# Substitutions in a nanobody designed against the HicB antitoxin

The nanobody covers a patch of β-strands, neighbouring loops and one side of a helix on its target, a bacterial HicB family antitoxin. This surface mixes hydrophobic side chains with acidic ones.

Target sequence: MKDVMFYKDFIGSIHYSTEDEIFFGKIEGIDDLVSFEGSSVEELKASFHEAVEDYLELCKLNQKEPQKAYKGNFNIRISPELHKQAVREATVKGISLNQFVESAIKEKVSASKNN

Starting nanobody: DVQLVESGGGLVQPGGSLRLSCAASGRTSSIRLMGWFRQAPGKEREFIGAIFWRPVRLYYAVSEKGRFTISRDNSKNTLYLQMNSLRPEDTAVYYCAAVTGHIFSYSGSGAPYWGQGTLVTVSS

The two are predicted to dock like this:
């Protein structure tokens, strides 16, 4: 299980330093190092939100499009047998492999929302 | 206001070592992160590595891991760059940067304070 925060399509990591007794993290999936920290979970969340807003404002001032944590492109490595099965299922359904994979991910994401 | 002064640059032979220092003064309690960059003639500024003040965390550019070591002397607000096994392509002006906000940009945007640099020349 991973501890992450989500805000305006950005993902922030969560870590704790026992030596310094502070929570900390960074925005994942972008080239810039955007960091935040707090002495409590509440402070950490606020720092994360502030960091995202600062990043968006900096991008605006520099006339730069913000990097999103996820652009919808990624590479996976799966077994050859699973790959073959996915192609077969997509063909039977008359959809692209990409469409098939997207629907499968959608179902898995929906099912992981427990409670 | 934070002021940064680099020192320790100079001429060194290939294979040699050099230790750079960056002394911070002024509002040093607001520093969240300090880092090292370098710029060779005709090239873009290149990130080397950084250290966060709280909690202490080290972050290196992948290409420089293993030869360069970043450390600090917290009591003197001084950042160090230990460079070993130096090569002619390491010739550059080395810059220290300090950040008081959330963003540390590798291109230099969002790094509010820079030193003037110290020249390192690696040559026979």
């Amino acid at each position: 299980m991973k501890d992450v925060m989500f805000y305006k399509d950005f993902i922030g990591s969560i870590h704790y330093s026992t030596e310094d007794e502070i929570f900390f993290g960074k925005i994942e999936g972008i080239d810039d190092l955007v960091s935040f920290e707090g002495s409590s979970v509440e402070e950490l969340k606020a720092s994360f939100h502030e960091a995202v807003e600062d990043y968006l404002e900096l991008c605006k001032l520099n006339q730069k499009e913000p990097q999103k944590a996820y652009k919808g492109n990624f590479n996976i490595r799966i077994s050859p047998e699973l790959h073959k099965q996915a192609v077969r299922e997509a063909t039977v359904k008359g959809i692209s492999l990409n469409q098939f994979v997207e629907s499968a991910i959608k179902e898995k994401v929906s099912a992981s929302k427990n409670n | 206001d934070v002021q940064l002064v680099e020192s320790g640059g100079g001429l060194v032979q290939p294979g040699g070592s050099l230790r750079l220092s960056c002394a911070a003064s002024g509002r040093t309690s607001s520093i969240r992160l300090m880092g090292w960059f370098r710029q060779a003639p005709g090239k873009e500024r290149e990130f080397i590595g950084a250290i966060f003040w709280r909690p202490v965390r080290l972050y290196y550019a992948v290409s420089e891991k293993g030869r360069f070591t970043i450390s600090r002397d917290n009591s003197k607000n001084t950042l160090y760059l230990q460079m070993n096994s130096l090569r002619p392509e390491d010739t550059a002006v080395y810059y220290c940067a300090a950040v008081t906000g959330h963003i540390f940009s590798y291109s230099g945007s969002g790094a509010p304070y820079w030193g003037q640099g110290t020249l390192v020349t690696v040559s026979s």

All structures are predicted, and each effect comes from comparing computed interfaces, not from measurement. Numbering is sequential along each chain, and the starting nanobody is the first running best.

## Variant 1: leucine in place of both Pro55 and Ile103

Problem: Binder Pro55, in CDR2, rests against target Ser17, Asp20, Ile22 and Phe24. Binder Ile103, in CDR3, meets target Val34, Asp54, Tyr55 and Leu58. Should I prioritize leucine at both positions?

Solution: No, deprioritize it; predicted binding falls. The leucines lose target Ser17, Phe24 and Asp54, and neighbouring CDR2 packing thins. Both may fit less closely, but this variant cannot separate their effects.

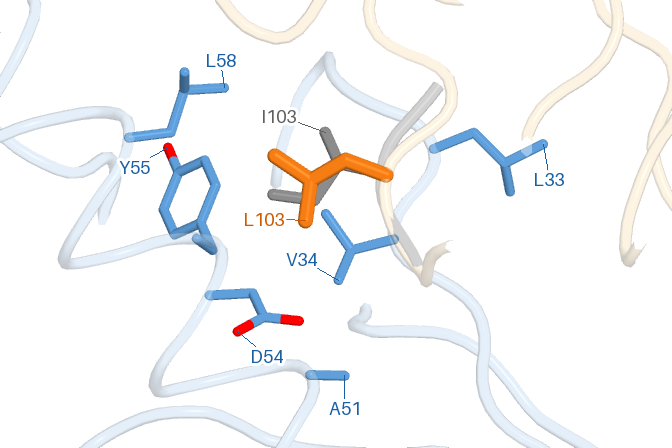
Leucine (orange) in place of Ile103 (gray), with target residues including Val34, Asp54, Tyr55 and Leu58 (blue). Here and below, any dashes link polar atoms that lie close in one sampled model; a bond that most other predictions lack is treated as absent in the text.

## Variant 2: asparagine in place of Ile103

Problem: Binder Ile103 lies between the target's Val34 and its helix. Is asparagine likely to reinforce the interaction?

Solution: No, it is predicted to undermine it severely. No reliable bound arrangement emerges, plausibly because a polar amide suits this largely hydrophobic site poorly.

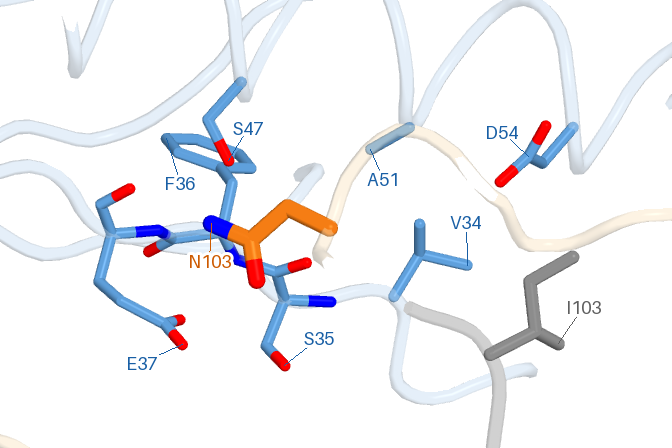
Asparagine in place of Ile103, overlaid on the earlier pose, with target Val34, Phe36, Ala51 and Asp54.

## Variant 3: isoleucine in place of Leu33

Problem: Binder Leu33, in CDR1, only grazes the target's own Leu33. Is isoleucine here predicted to be affinity-enhancing, affinity-reducing or affinity-neutral?

Solution: Affinity-enhancing in the model, so this becomes the running best. Isoleucine brushes target Leu33 and Ser35. Binder Arg54 shifts from target Ile22 to Asp20, which binder Pro55 leaves. These small changes do not clearly explain the gain.

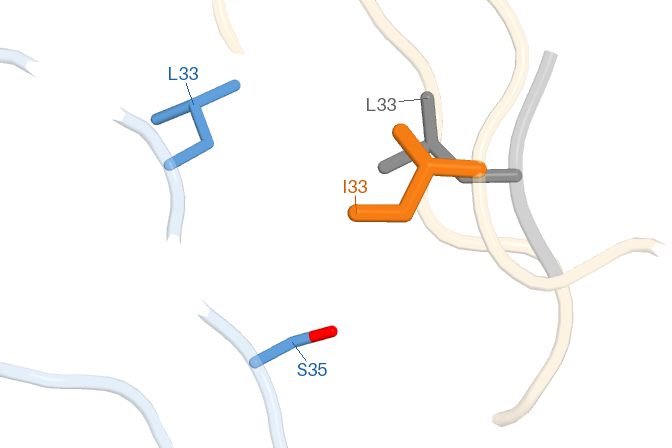
Isoleucine in place of binder Leu33, with target Leu33 and Ser35.

## Variant 4: threonine in place of Ile33

Problem: Binder Ile33 lightly touches target Leu33 and Ser35. Should I prioritize threonine here?

Solution: No particular reason; predicted binding is about unchanged, and isoleucine stays. Threonine grazes only target Ser35, and its similar β-branched shape may be enough.

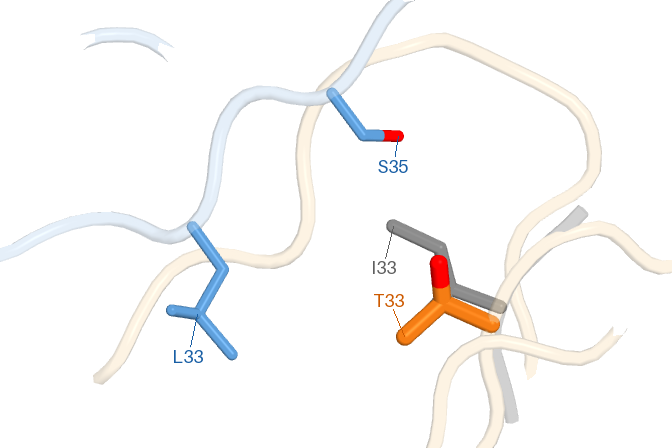
Threonine in place of Ile33, with target Leu33 and Ser35.

## Variant 5: serine in place of Phe104

Problem: Binder Phe104, in CDR3, shares a backbone-to-backbone hydrogen bond with target Leu33. Is serine likely to reinforce the interaction?

Solution: No, the predicted interaction is greatly undermined, and the nanobody cannot be placed with confidence. Serine has the same backbone, so the ring may be what holds the loop in shape.

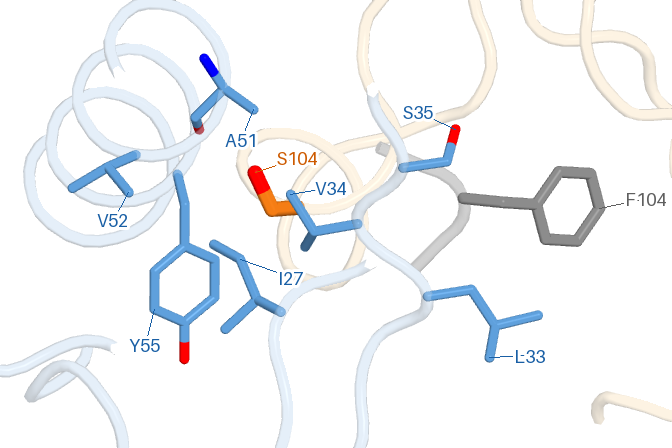
Serine in place of Phe104, overlaid on the earlier pose, with target Leu33, Val34 and Ser35.

## Variant 6: phenylalanine in place of Arg57

Problem: Binder Arg57, in CDR2, lies against target Phe24. How would you categorise the predicted effect of phenylalanine on affinity?

Solution: Strongly affinity-reducing, as computed. The ring contacts target Lys26 instead of Phe24. Arginine's flexible, cationic side chain probably suits that aromatic face better.

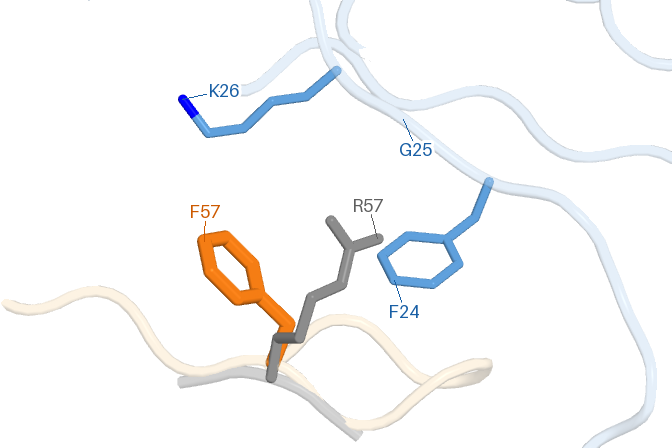
Phenylalanine in place of Arg57, with target Phe24, Gly25 and Lys26.

## Variant 7: leucine in place of Ala50, threonine in place of Phe104

Problem: Binder Ala50, in CDR2, just reaches target Leu33, whose backbone bonds to binder Phe104. Should I prioritize this pair of substitutions?

Solution: No, deprioritize it; predicted binding falls sharply. The model finds no dependable pose. Losing the ring could suffice, as variant 5 suggests, but leucine's share is unknown.

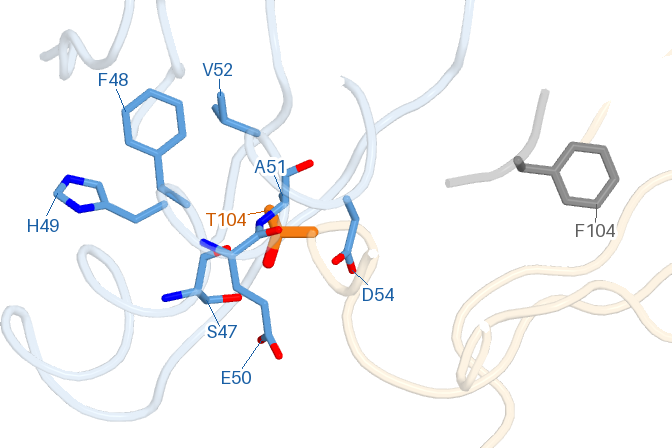
Threonine in place of Phe104, overlaid on the earlier pose, with target Ser47, Glu50, Ala51 and Asp54.

## Variant 8: isoleucine in place of Arg32

Problem: Binder Arg32, in CDR1, forms a salt bridge with target Glu37. Is isoleucine likely to reinforce the interaction?

Solution: No, it is expected to undermine it badly. Isoleucine only skims target Ser35. Binder Phe104 gains packing against target Leu33, but the lost charge pair probably matters much more.

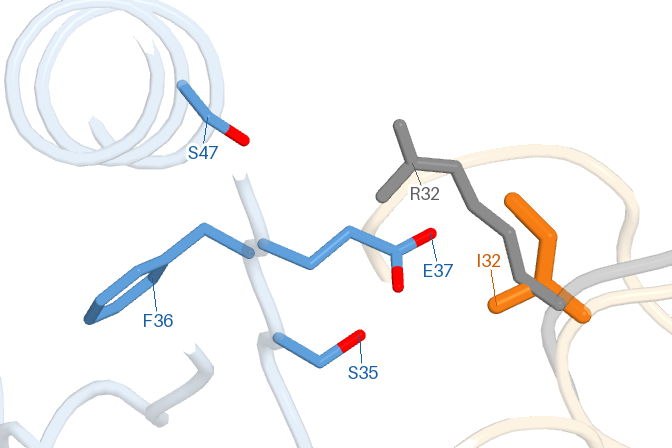
Isoleucine in place of Arg32, with target Ser35 and Glu37.

## Variant 9: glycine in place of Ser105

Problem: Binder Ser105, in CDR3, hydrogen-bonds to target Asp32. Is glycine predicted to enhance affinity, reduce it or be neutral?

Solution: Affinity-reducing in the model. Glycine hardly reaches target Asp32, although binder Pro55 picks up target Ile22. A lost side-chain contact and a floppier loop are both plausible causes.

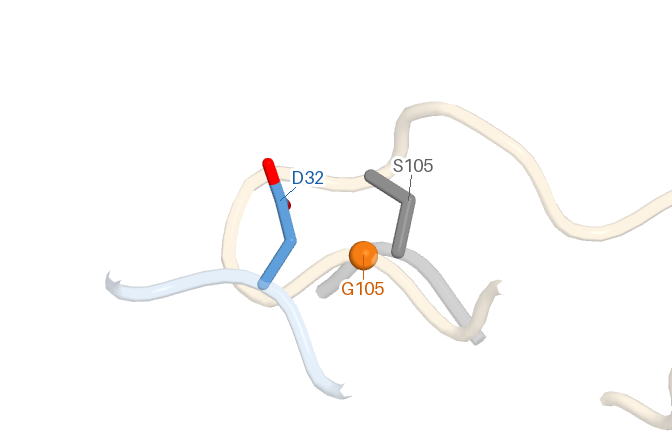
Glycine in place of Ser105, with target Asp32.

## Variant 10: alanine in place of Pro55

Problem: In the running best, binder Pro55 sits against target Ser17 and Phe24. Should I prioritize alanine here?

Solution: No; predicted binding falls. Alanine keeps only target Phe24, and binder Arg54 leaves target Asp20. New packing elsewhere, against target Leu33 and Phe24, does not compensate. Proline's ring probably both shapes the turn and reaches target Ser17.

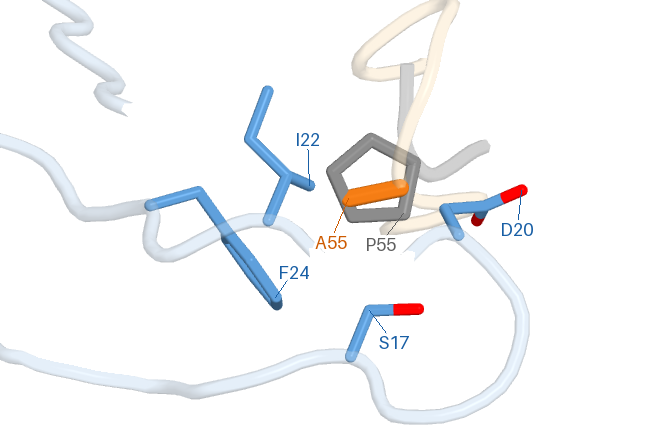
Alanine in place of Pro55, with target Ser17, Asp20, Ile22 and Phe24.

## Variant 11: leucine in place of Ile103, alone

Problem: Binder Ile103 still contacts target Val34, Asp54, Tyr55 and Leu58. Is leucine by itself likely to reinforce the interaction?

Solution: No, the modelled interaction is heavily undermined. Leucine trades target Asp54 for Asp32. The isomers are similarly hydrophobic, so the position of the branch seems to matter.

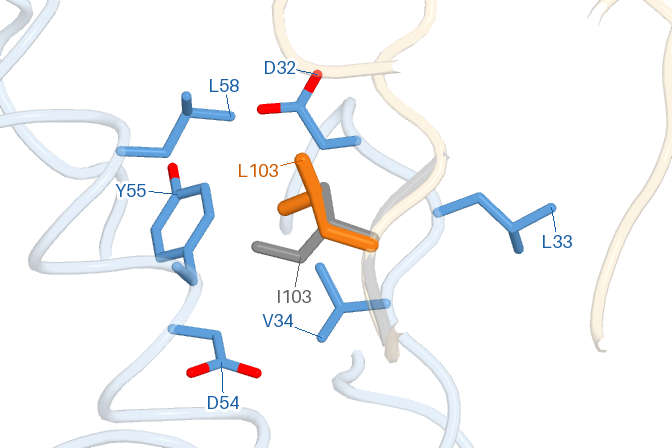
Leucine in place of Ile103, with target Asp32, Val34, Asp54, Tyr55 and Leu58.

## Variant 12: leucine in place of Phe52

Problem: Binder Phe52, in CDR2, leans on target Leu33. How would you categorise the predicted effect of leucine on affinity?

Solution: Affinity-enhancing by prediction, and it joins Ile33 in the running best. Leucine only grazes target Phe24 and Ser35, but binder Ile33 now packs against target Leu33, and binder Pro55 against target Asp20 and Ile22. The smaller side chain may let its neighbours settle closer.

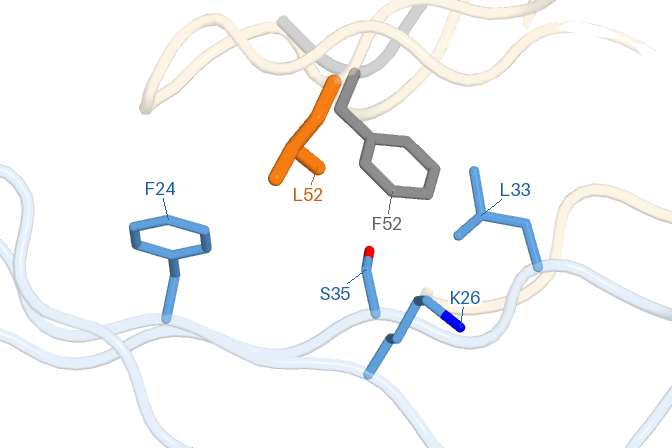
Leucine in place of Phe52, with target Phe24, Leu33 and Ser35.

## Variant 13: tyrosine in place of Ser105, tryptophan in place of Tyr106

Problem: Binder Ser105 hydrogen-bonds to target Asp32. Its neighbour Tyr106 covers target Asp31, Asp32 and Leu33, with a backbone hydrogen bond to Asp32. Should I prioritize this pair?

Solution: No; predicted binding drops steeply. The new tyrosine meets target Asp32, Tyr55, Leu58 and Lys64 without serine's hydrogen bond. Tryptophan bonds to the backbone of target Asp31 but loses Leu33. The added bulk may strain CDR3, though neither substitution is isolated.

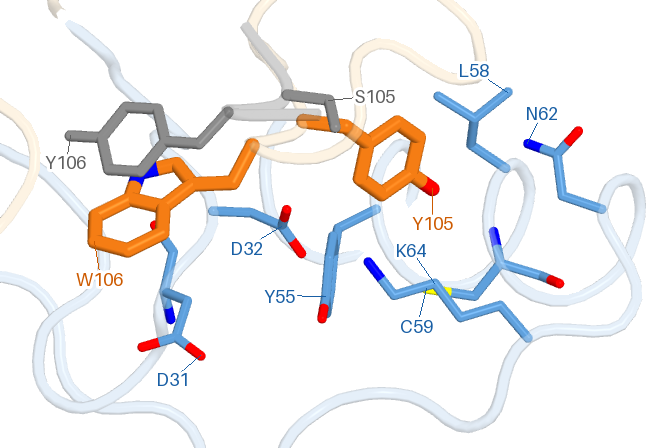
Tyrosine in place of Ser105 and tryptophan in place of Tyr106, with target Asp31, Asp32, Tyr55, Leu58 and Lys64.

## Variant 14: leucine in place of Ile103, with Leu52 present

Problem: With Leu52 in the binder, its Ile103 retains target Val34, Asp54, Tyr55 and Leu58. Is leucine likely to reinforce the interaction in this setting?

Solution: No, it is predicted to undermine it. Leucine gains target Asp32 but loses Val34 and Asp54, again suggesting a mismatch of shape.

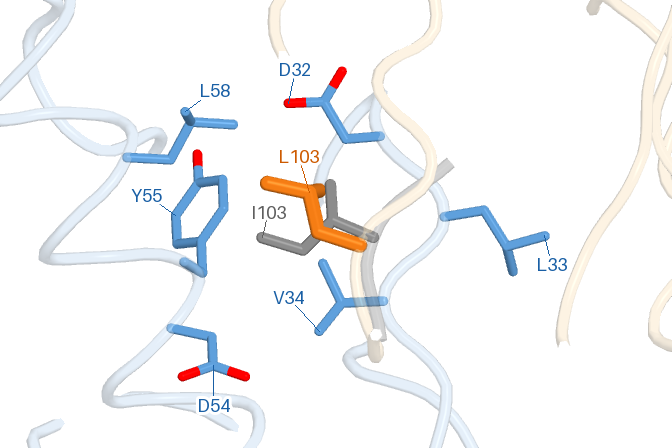
Leucine in place of Ile103, with target Asp32, Val34, Asp54 and Tyr55.

## Variant 15: isoleucine in place of His102

Problem: Binder His102, in CDR3, bonds to the backbone of target Ser35 through both backbone and side chain. It also hydrogen-bonds to target Glu50 and nestles against Phe36, Glu50 and Ala51. Is isoleucine predicted to be affinity-enhancing, affinity-reducing or affinity-neutral?

Solution: Strongly affinity-reducing in the model. Only the backbone pairing and contact with target Ala51 survive. Isoleucine cannot supply the imidazole's hydrogen bonds, a loss that apparently outweighs a new salt bridge from binder Arg54 to target Asp20.

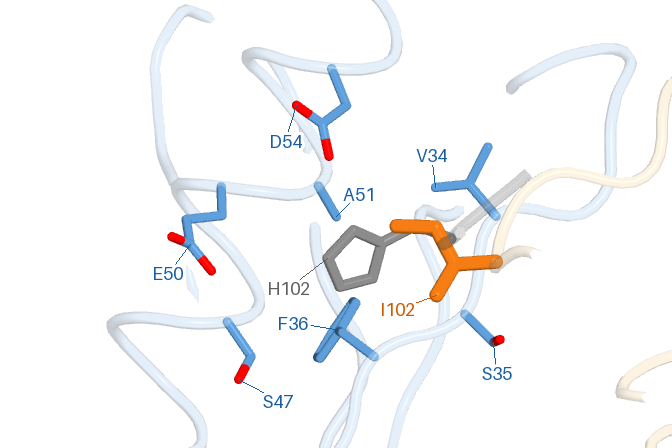
Isoleucine in place of His102, with target Ser35, Phe36, Glu50 and Ala51.

## Variant 16: glycine in place of Val56, glutamine in place of Ser105

Problem: Binder Val56, in CDR2, brushes target Asp20, while binder Ser105 hydrogen-bonds to target Asp32. Should I prioritize this pair?

Solution: Yes, prioritize it; predicted binding rises, and both enter the running best. Glycine makes no lasting target contact, while glutamine exchanges the hydrogen bond for packing against target Asp32 and Leu58. Binder Leu52 gains target Ser35, and binder Pro55 loses target Ile22. Glutamine's reach or an easier turn at glycine could help, but neither can be credited alone.

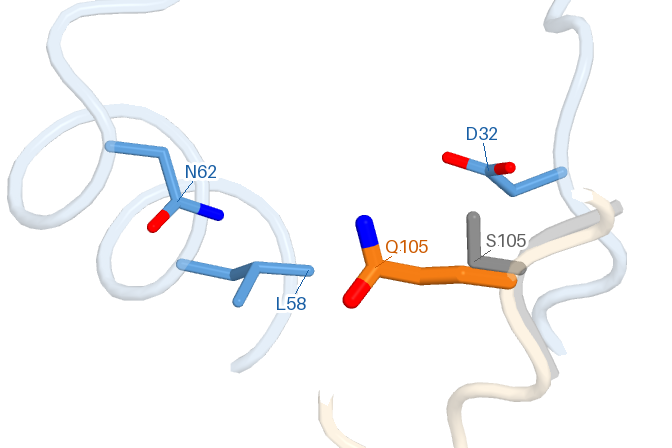
Glutamine in place of Ser105, with target Asp32, Leu58 and Asn62.

## Variant 17: serine in place of Ala50

Problem: Binder Ala50 makes faint contact with target Leu33. Is serine likely to reinforce the interaction?

Solution: No, the predicted interaction is left about as is, and alanine stays. Serine touches target Leu33 just as lightly, so its hydroxyl seems to add little.

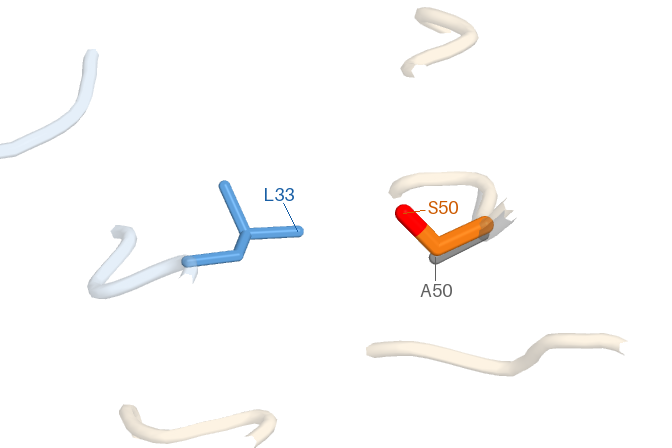
Serine in place of Ala50, with target Leu33.

## The overall best design

Variant 16 is the overall best, with a confidently modelled interface and far better predicted binding than the start. It carries isoleucine in place of Leu33, leucine in place of Phe52, glycine in place of Val56 and glutamine in place of Ser105.

Final nanobody: DVQLVESGGGLVQPGGSLRLSCAASGRTSSIRIMGWFRQAPGKEREFIGAILWRPGRLYYAVSEKGRFTISRDNSKNTLYLQMNSLRPEDTAVYYCAAVTGHIFQYSGSGAPYWGQGTLVTVSS

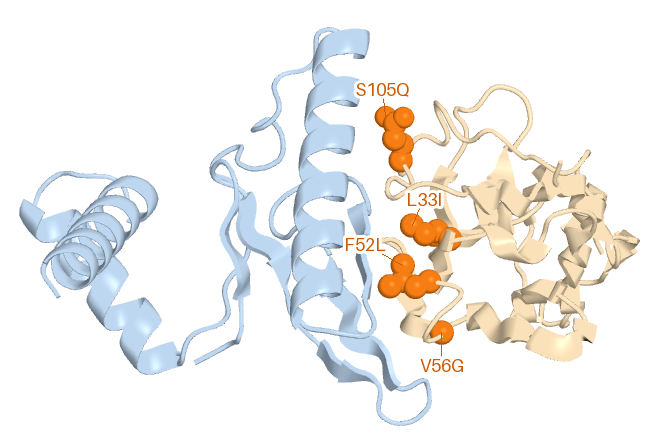
The final complex, with the target pale blue, the binder pale orange and side chains that differ from the start as orange spheres.

## What this target wants from a binder

The predictions favor a CDR3 that pairs its backbone with target Leu33 and Ser35 while reaching the helix. That means a hydrogen-bonding histidine at binder position 102, a β-branched, hydrophobic isoleucine at 103 and a phenylalanine ring at 104. At 105 they favor a polar side chain that reaches target Asp32, with glutamine doing best when accompanied by binder Gly56. Binder Tyr106 covers the adjacent acidic loop.

Outside CDR3, they favor binder Arg32 opposite target Glu37, and binder Pro55 and Arg57 against target Phe24. Binder position 52 does better with leucine than phenylalanine, 33 accepts isoleucine or threonine, and 50 accepts alanine or serine.

They count against replacing either of those arginines with the hydrophobic residues tried, removing the rings at binder positions 55, 102 or 104, using glycine at 105, or placing larger aromatics at 105 and 106 together. Even leucine in place of Ile103, conservative as it looks, lowers predicted binding in every setting tried.